# Shaping an antibody against probable N-acetyltransferase 14

The target is probable N-acetyltransferase 14: MPLREIDYGTKDYQQMLDLRYQVLRKPLGLEFTSEELDRGKKDILLGCFDDDELQGCCMLTDKGNGVAKLRQMAVRNGLQGTGIGRMLMIFAETVARDKGFKKLIMHARKSAVGFYEKLGYKIEGDEFLELTIPHYVMEKDL

The starting antibody Fv, with heavy (HC) and light (LC) chains each numbered sequentially: VH: QVQLVQSGAEVKKPGASVKVSCKASGYNFLDYYLHWVRQAPGQGLEWMGYILPEDGIIKYNEKFKGKATMTSDTSASTAYMELSSLRSDDTAVYYCARFPISPRGKDSYWGQGTTVTVSS VL: DIVMTQSPSTLSASVGDRVTITCKASQSVDKWLAWYQQKPGKAPKLLISDATKLQSGVPSRFSGSGSGTEFTLTISSLQPDDFATYFCQQVSSHPFTFGQGTKLEIK

Here is the predicted structure of the unmutated complex.
Amino acid sequence: MPLREIDYGTKDYQQMLDLRYQVLRKPLGLEFTSEELDRGKKDILLGCFDDDELQGCCMLTDKGNGVAKLRQMAVRNGLQGTGIGRMLMIFAETVARDKGFKKLIMHARKSAVGFYEKLGYKIEGDEFLELTIPHYVMEKDL
Amino acid sequence: QVQLVQSGAEVKKPGASVKVSCKASGYNFLDYYLHWVRQAPGQGLEWMGYILPEDGIIKYNEKFKGKATMTSDTSASTAYMELSSLRSDDTAVYYCARFPISPRGKDSYWGQGTTVTVSS
Amino acid sequence: DIVMTQSPSTLSASVGDRVTITCKASQSVDKWLAWYQQKPGKAPKLLISDATKLQSGVPSRFSGSGSGTEFTLTISSLQPDDFATYFCQQVSSHPFTFGQGTKLEIK
Repeated sequence: MPLREIDYGTKDYQQMLDLRYQVLRKPLGLEFTSEELDRGKKDILLGCFDDDELQGCCMLTDKGNGVAKLRQMAVRNGLQGTGIGRMLMIFAETVARDKGFKKLIMHARKSAVGFYEKLGYKIEGDEFLELTIPHYVMEKDL
Repeated sequence: QVQLVQSGAEVKKPGASVKVSCKASGYNFLDYYLHWVRQAPGQGLEWMGYILPEDGIIKYNEKFKGKATMTSDTSASTAYMELSSLRSDDTAVYYCARFPISPRGKDSYWGQGTTVTVSS
Repeated sequence: DIVMTQSPSTLSASVGDRVTITCKASQSVDKWLAWYQQKPGKAPKLLISDATKLQSGVPSRFSGSGSGTEFTLTISSLQPDDFATYFCQQVSSHPFTFGQGTKLEIK
């Protein structure tokens, strides 16, 4: 599957918005705001494609001091457990290194901690709630 | 120091609207949920909803859907709550707050409150 | 909605007394419970997070216990500054809900 950066405002970007909505927002009854989408112009947008159809995505946000935050990880319903998430994480680390980041962090759902641990991420700090779902901050030096 | 400073008291007539502001300082505004809580005279506390500015996530308590509109201005580190079609039972103190469910610790911070009085 | 029921609603006590306030949830909230103190005309002040975690700057005479559906705030030796209203709050499920409050009065 081709892994590539997604350019803001393109056809690929529209697929990314739809995937993020279907996987992350619709189940919780949430919408995007125009302010949030405008801020996305500065983020690094990553996709995993099959014949130009987006299968999974994530984004990197610069948090300063050489730290990138991985956000908005979404894999198409029915494709979880097929390795797309792992491929996206490896690609995200490569892109982050190439852009000079020293550390990658995320807010991992408690249910996903094992997935990130297998990729070399470690829990940092206490369990917290995000959207009523238990999470941990997880991080890895690049 | 973390501070949440709210706009001043408002007196409104039924049918009007009001927009309460909450200016944050001492932390990264994008990284934390900001909650709104009301307290009617002689009553307990009611959670109205929250906004997470970074992800544009907004969640309303069902009770306040259609009454309250929550927004933010990230460049000003300021959250807003607008109450529409005001009625006398909207009279309350309105707080903005961070709750102790943050990834960076279990602290909580509250604005000083904004009294909204709705009377004819 | 998860209903949070505090008891007692009003409590009269003397300086030096051990005071216990309970909070019951209508369904499990795990450890996701906070305790607040509120004085007249002021915003609530956080005392306890995650059912048992004492906040920085809060006197050690305050403690929290419990999990699931039943929680307790204890003041081991009541001081004059402790006369206030106390609220529990669950942050486990939307909508987040508060108990009705316990007013602690001087006897």

Every structure here is computed rather than measured, and every effect on binding is a prediction drawn from the modelled interface.

## The LC third loop

Q: Would LC H94Q be expected to help or hurt the interaction with the target?

A: Hurt, badly. In the starting design, our first reference, LC His94 rests against target Thr132. With glutamine there, the antibody cannot be placed reliably on the target. The flat ring may provide a fit that a flexible amide cannot.

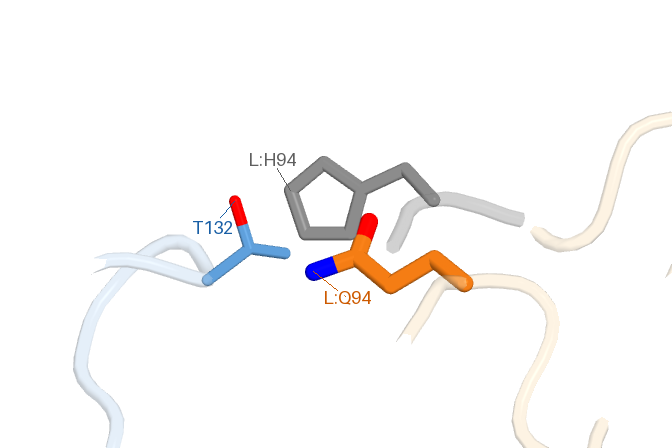
LC H94Q beside target Thr132, with the old side chain gray, the new one orange and the target's residues blue. Here and below, any dashes link polar atoms that lie close in one sampled model; the text follows the consensus of the predictions, so the two can differ.

## The HC second loop and its partner loops

Q: Hypothetically, would HC G56H with HC K106F make predicted binding worse or better?

A: Worse. HC Gly56 only grazes the target, whereas histidine lies against target Leu37. Phenylalanine cannot keep the hydrogen bond from HC Lys106 to the backbone of target Glu127. New contacts form with target Glu31 and Gln72, but HC Pro53 and Glu54 lose their backbone hydrogen bonds to target Arg39. Either change could be responsible.

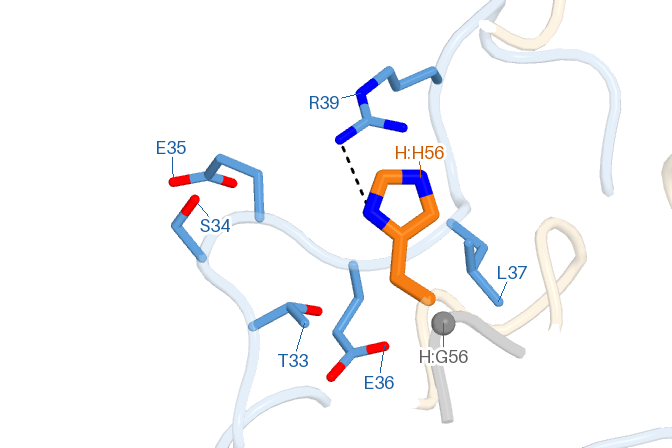
HC G56H among target Thr33 through Leu37 and Arg39.

Q: Say we engineer HC L30K, Y33F and G56L into the binder. Is the prediction a gain, a loss or no real change?

A: A large loss. HC Leu30 leans on target Arg39, while lysine finds no lasting partner, perhaps because both are positive. HC Phe33 keeps the contact with target Glu130 and adds Leu131, and HC Leu56 makes a backbone hydrogen bond to target Arg25. The antibody also shifts on the target, so the new contacts may reflect a poorer overall fit.

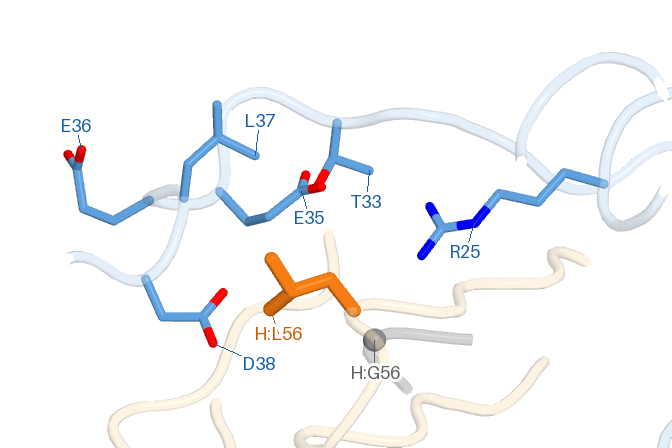
HC G56L near target Arg25, Thr33 and Glu35 through Asp38.

Q: Is the variant with HC D55N and LC S92D predicted to bind less well than the reference?

A: Yes, much less well, and no dependable binding arrangement emerges. HC Asp55 forms a salt bridge with target Arg71, which neutral asparagine cannot reproduce. LC S92D adds a charge where serine only brushes target Leu129 and Thr132. The missing salt bridge is a plausible cause, though this round does not isolate it.

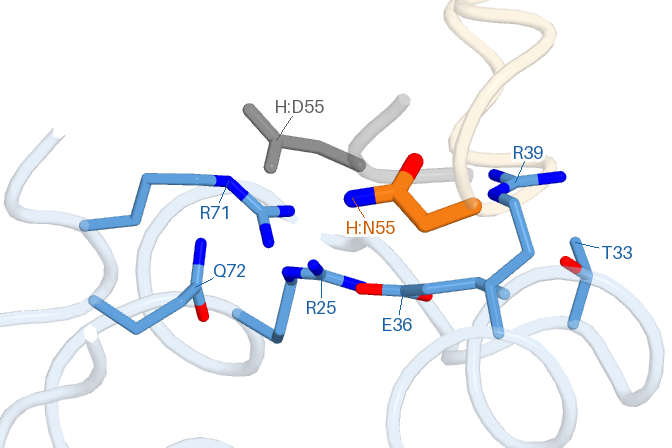
HC D55N overlaid on the earlier pose, near target Arg25, Glu36, Arg71 and Gln72.

Q: Should HC P53D with HC K106R be considered a predicted downgrade from the reference?

A: No, an upgrade, and this becomes the reference. Both positions keep their hydrogen bonds, HC Asp53 through its backbone to target Arg39 and HC Arg106 to the backbone of target Glu127. The new aspartate sits near the like charge of target Glu35, but HC Asp55 and Asp73 no longer crowd target Glu36 and Glu35, respectively. LC His94 also gains contact with target Leu131. These adjustments may outweigh the backbone bond that HC Glu54 loses to target Arg39.

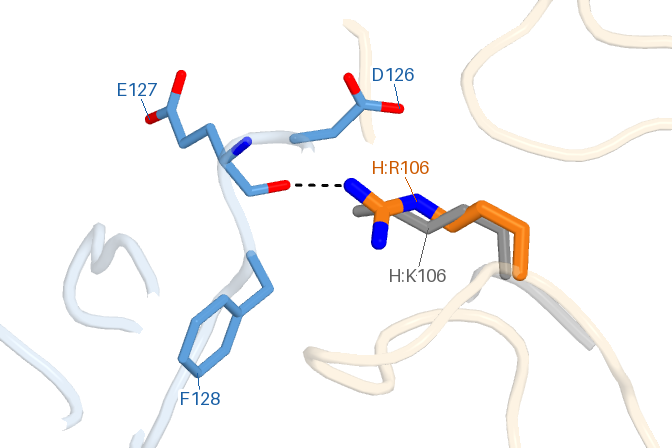
HC K106R beside target Asp126, Glu127 and Phe128.

Q: Is the combination of HC D53P, G56S and I57V an upgrade for predicted binding?

A: No, it is a steep downgrade. HC Ser56 gains hydrogen bonds to target Thr33 and Glu36, but the shorter HC Val57 keeps only target Leu30, losing the contact isoleucine makes with Leu131. The restored proline retains the backbone bond to target Arg39, while HC Thr74 loses its own bond to that residue and HC Asp73 again approaches target Glu35. Added hydrogen bonds apparently do not repay those costs.

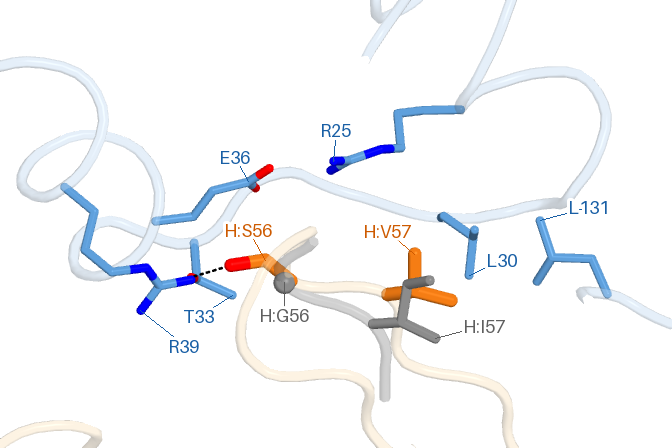
HC G56S and I57V with target Leu30, Thr33, Glu36 and Leu131.

## The HC third loop and its surroundings

Q: Would HC D55Q with HC P103T help or hurt the modelled interaction?

A: Hurt, severely, leaving the antibody's placement uncertain. Glutamine removes the charge that HC Asp55 pairs with target Arg71. Threonine replaces a rigid proline ring nestled against target His107 and Phe128. Either loss could matter.

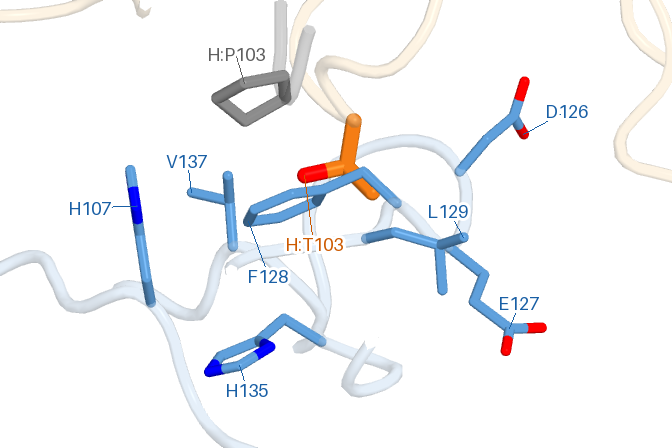
HC P103T overlaid on the earlier pose, near target His107, Phe128 and Val137.

Q: Would HC S102P alone make the antibody a worse or a better predicted binder?

A: Worse. HC Ser102 just skims target Phe128, and proline makes no consistent contact. Elsewhere, HC Tyr33 gains a hydrogen bond to target Glu130, while HC Asp55 comes close to that same acid. Proline may constrain the loop unfavorably, but the contacts give no clear explanation.

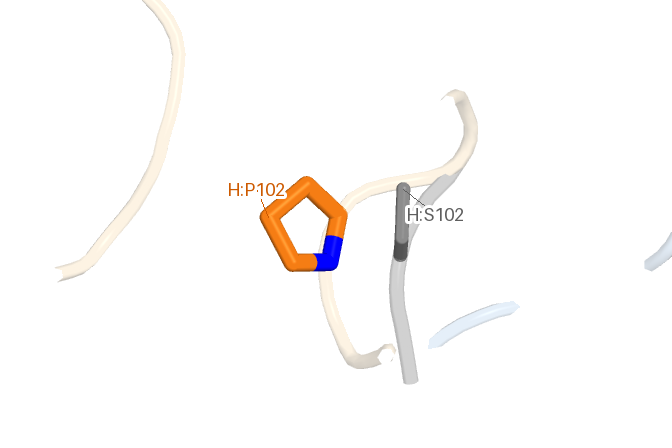
HC S102P, with no target residue close enough to be drawn.

Q: Say we introduce HC S102R and LC S92N. Should we expect a gain, a loss or no real change in binding?

A: A heavy loss, with no trustworthy model of the complex. Both serines sit at the edge of contact, the HC one by target Phe128 and the LC one by target Leu129 and Thr132. Larger side chains may not fit, though such light contacts explain little.

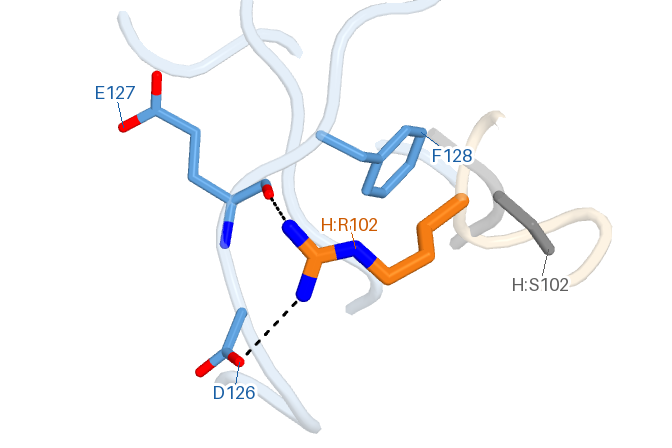
HC S102R with target Asp126, Glu127 and Phe128.

Q: Is the HC L34M variant computed to bind less well than the reference?

A: No, about as well. Neither leucine nor methionine holds a contact with the target, so exchanging these hydrophobic residues plausibly leaves the interface alone. The reference keeps its leucine.

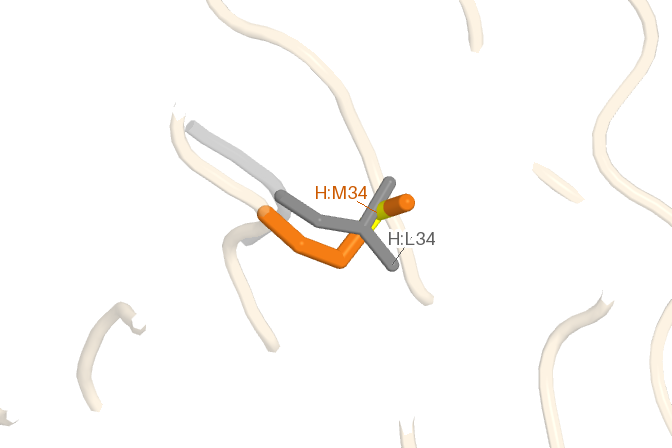
HC L34M, with no target residue near enough to show.

Q: We would like to know whether HC L30D, P103M and R106Y together count as a predicted downgrade. Do they?

A: Yes, a major one, and the bound position becomes unclear. The replaced residues all touch the target: HC Leu30 at Arg39, HC Pro103 at His107 and Phe128, and HC Arg106 at the Glu127 backbone. Disturbing them together may remove too much support.

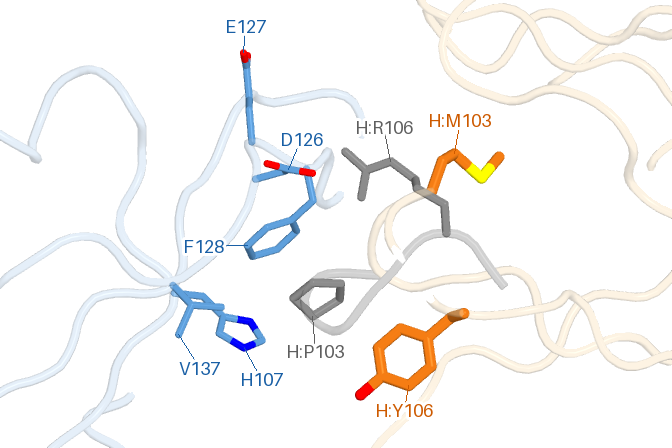
HC P103M and R106Y overlaid on the earlier pose, near target His107, Glu127 and Phe128.

## The target's basic patch and the loop around its Leu131

Q: Is HC E54D an upgrade over the reference for predicted binding?

A: No, it is a large downgrade. HC Glu54 forms salt bridges with target Lys63, Lys69 and Arg71. Aspartate keeps the lysine bridges and the backbone hydrogen bond to Arg71, but loses both the salt bridge and the packing with that arginine. Since the charge is the same, the extra reach of glutamate seems to be what matters.

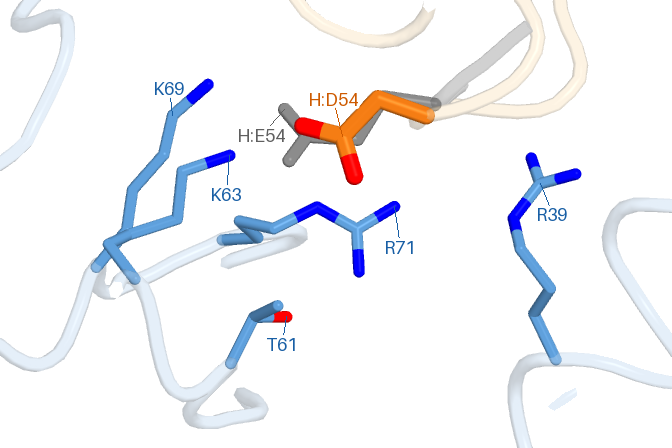
HC E54D facing target Lys63, Lys69 and Arg71.

Q: Would HC L34M, F99T and R106K together be expected to help or hurt?

A: Help, and all are carried into the new reference. None of the new residues holds a target contact, and HC Lys106 lacks the arginine's bond to target Glu127. The benefit appears indirect. HC Tyr33 trades packing against target Glu130 for a hydrogen bond to the Leu131 backbone, HC Leu52 settles against that leucine, and HC Glu54 regains its backbone bond to target Arg39. In exchange, HC Pro103 leaves target His107 and LC His94 leaves target Leu131. HC L34M alone is neutral and R106K restores the starting residue, which makes F99T a tempting but unproven explanation.

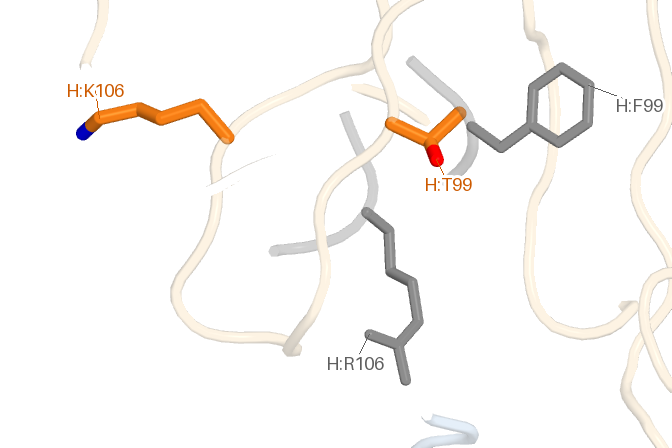
HC R106K and F99T, with the old binder laid onto the new pose and no target residue close enough to be drawn.

Q: Hypothetically, would HC D55R, I57L and P103R make modelled binding worse or better?

A: Far worse, with no reliable placement on the target. HC D55R puts a positive charge where aspartate pairs with target Arg71, so repulsion is likely. HC I57L reshapes a side chain fitted against target Leu30 and Leu131, and HC P103R removes the ring resting on target Phe128. Their separate costs are unknown.

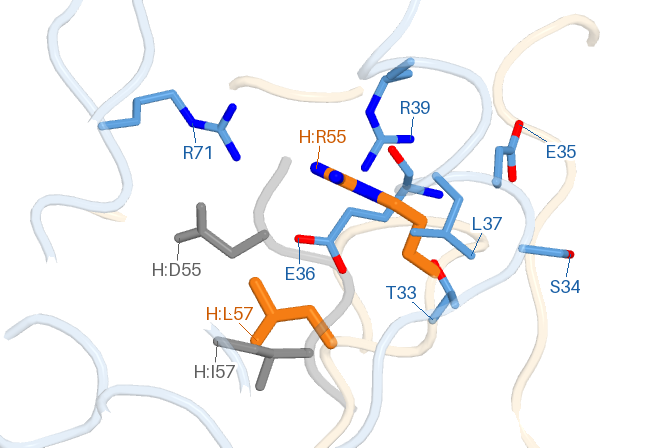
HC D55R and I57L overlaid on the earlier pose, near target Glu36, Arg39 and Arg71.

Q: Say we build in HC I101Q, HC P103G and LC S92G. Gain, loss or no real change in predicted binding?

A: A large loss. HC Gln101 keeps the isoleucine's contacts with target His107 and Glu130 and adds a hydrogen bond to the latter, while LC Gly92 remains as peripheral as serine. HC Gly103, however, hardly reaches target Phe128. HC Arg104 loses its packing against target Val137 and its salt bridge with Glu139, and HC Leu52 parts from target Leu131. Replacing proline with glycine may loosen the loop.

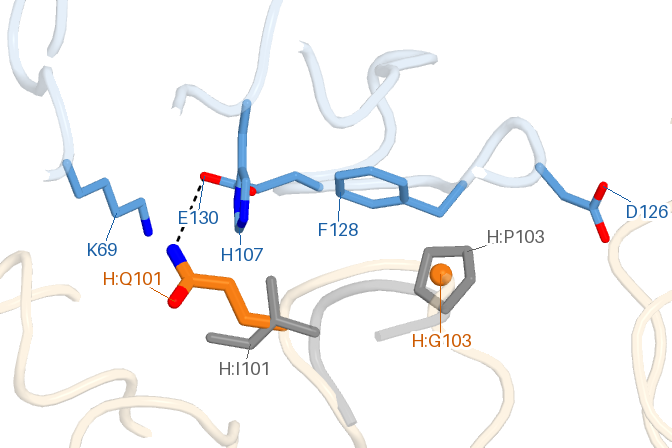
HC I101Q and P103G with target His107, Phe128 and Glu130.

Q: Is the HC D53E variant predicted to bind less well than the reference?

A: No, it is predicted to bind better, and the change is kept. HC Glu53 retains the backbone hydrogen bond to target Arg39, adds a salt bridge to it, and avoids the aspartate's closeness to target Glu35. The longer side chain seems to deliver the same charge to a better place. HC Ile57 also gains contact with target Arg25, although HC Leu30 and Glu54 lose contacts with target Arg39 and HC Asp55 loses its backbone bond to target Arg25.

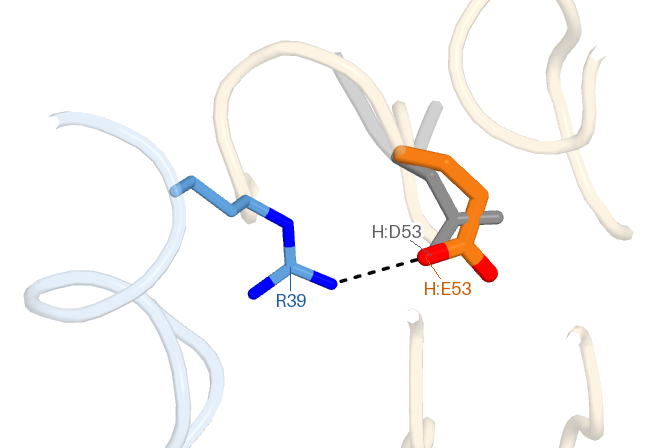
HC D53E beside target Arg39.

## The whole interface

This last reference is the best design overall, differing from the start by HC L34M, P53E and F99T. Its interface is modelled with confidence, and it is predicted to bind far better than the starting antibody.

Its sequence: VH: QVQLVQSGAEVKKPGASVKVSCKASGYNFLDYYMHWVRQAPGQGLEWMGYILEEDGIIKYNEKFKGKATMTSDTSASTAYMELSSLRSDDTAVYYCARTPISPRGKDSYWGQGTTVTVSS VL: DIVMTQSPSTLSASVGDRVTITCKASQSVDKWLAWYQQKPGKAPKLLISDATKLQSGVPSRFSGSGSGTEFTLTISSLQPDDFATYFCQQVSSHPFTFGQGTKLEIK

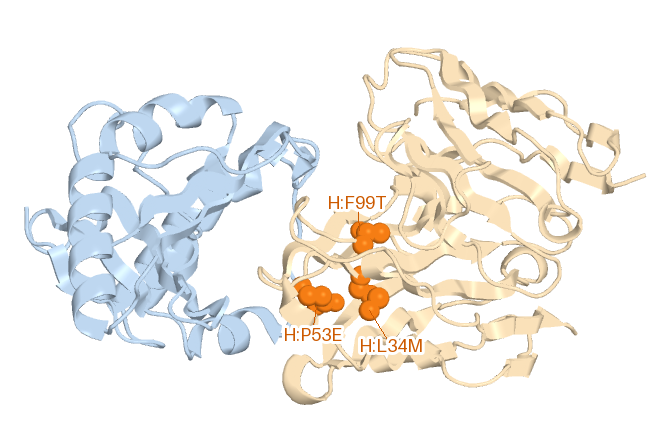
The final complex, with the target pale blue, the binder pale orange and the side chains that differ from the start as orange spheres.

The predictions favor acids of the right length in the HC second loop: HC Glu53 for target Arg39, HC Glu54 for target Lys63, Lys69 and Arg71, and HC Asp55 for target Arg71. Single changes support glutamate over aspartate at HC 53 and 54.

They also favor hydrophobic and ring-shaped side chains along the target's Phe128 to Thr132 stretch. HC Tyr50, Leu52 and Ile57 surround target Leu131, whose backbone bonds to HC Tyr33. HC Pro103 and LC Trp32 meet target Phe128, and LC His94 and Phe96 meet target Thr132. Nearby, HC Arg104 and LC Lys53 supply positive charges for target Glu139 and Asp126.

The clearest changes to avoid are HC E54D, LC H94Q and, less severely, HC S102P. The predictions also disfavor removing the charge of HC Asp55, enlarging HC Gly56, or replacing HC Ile57 or Pro103, though that evidence comes only from combined changes.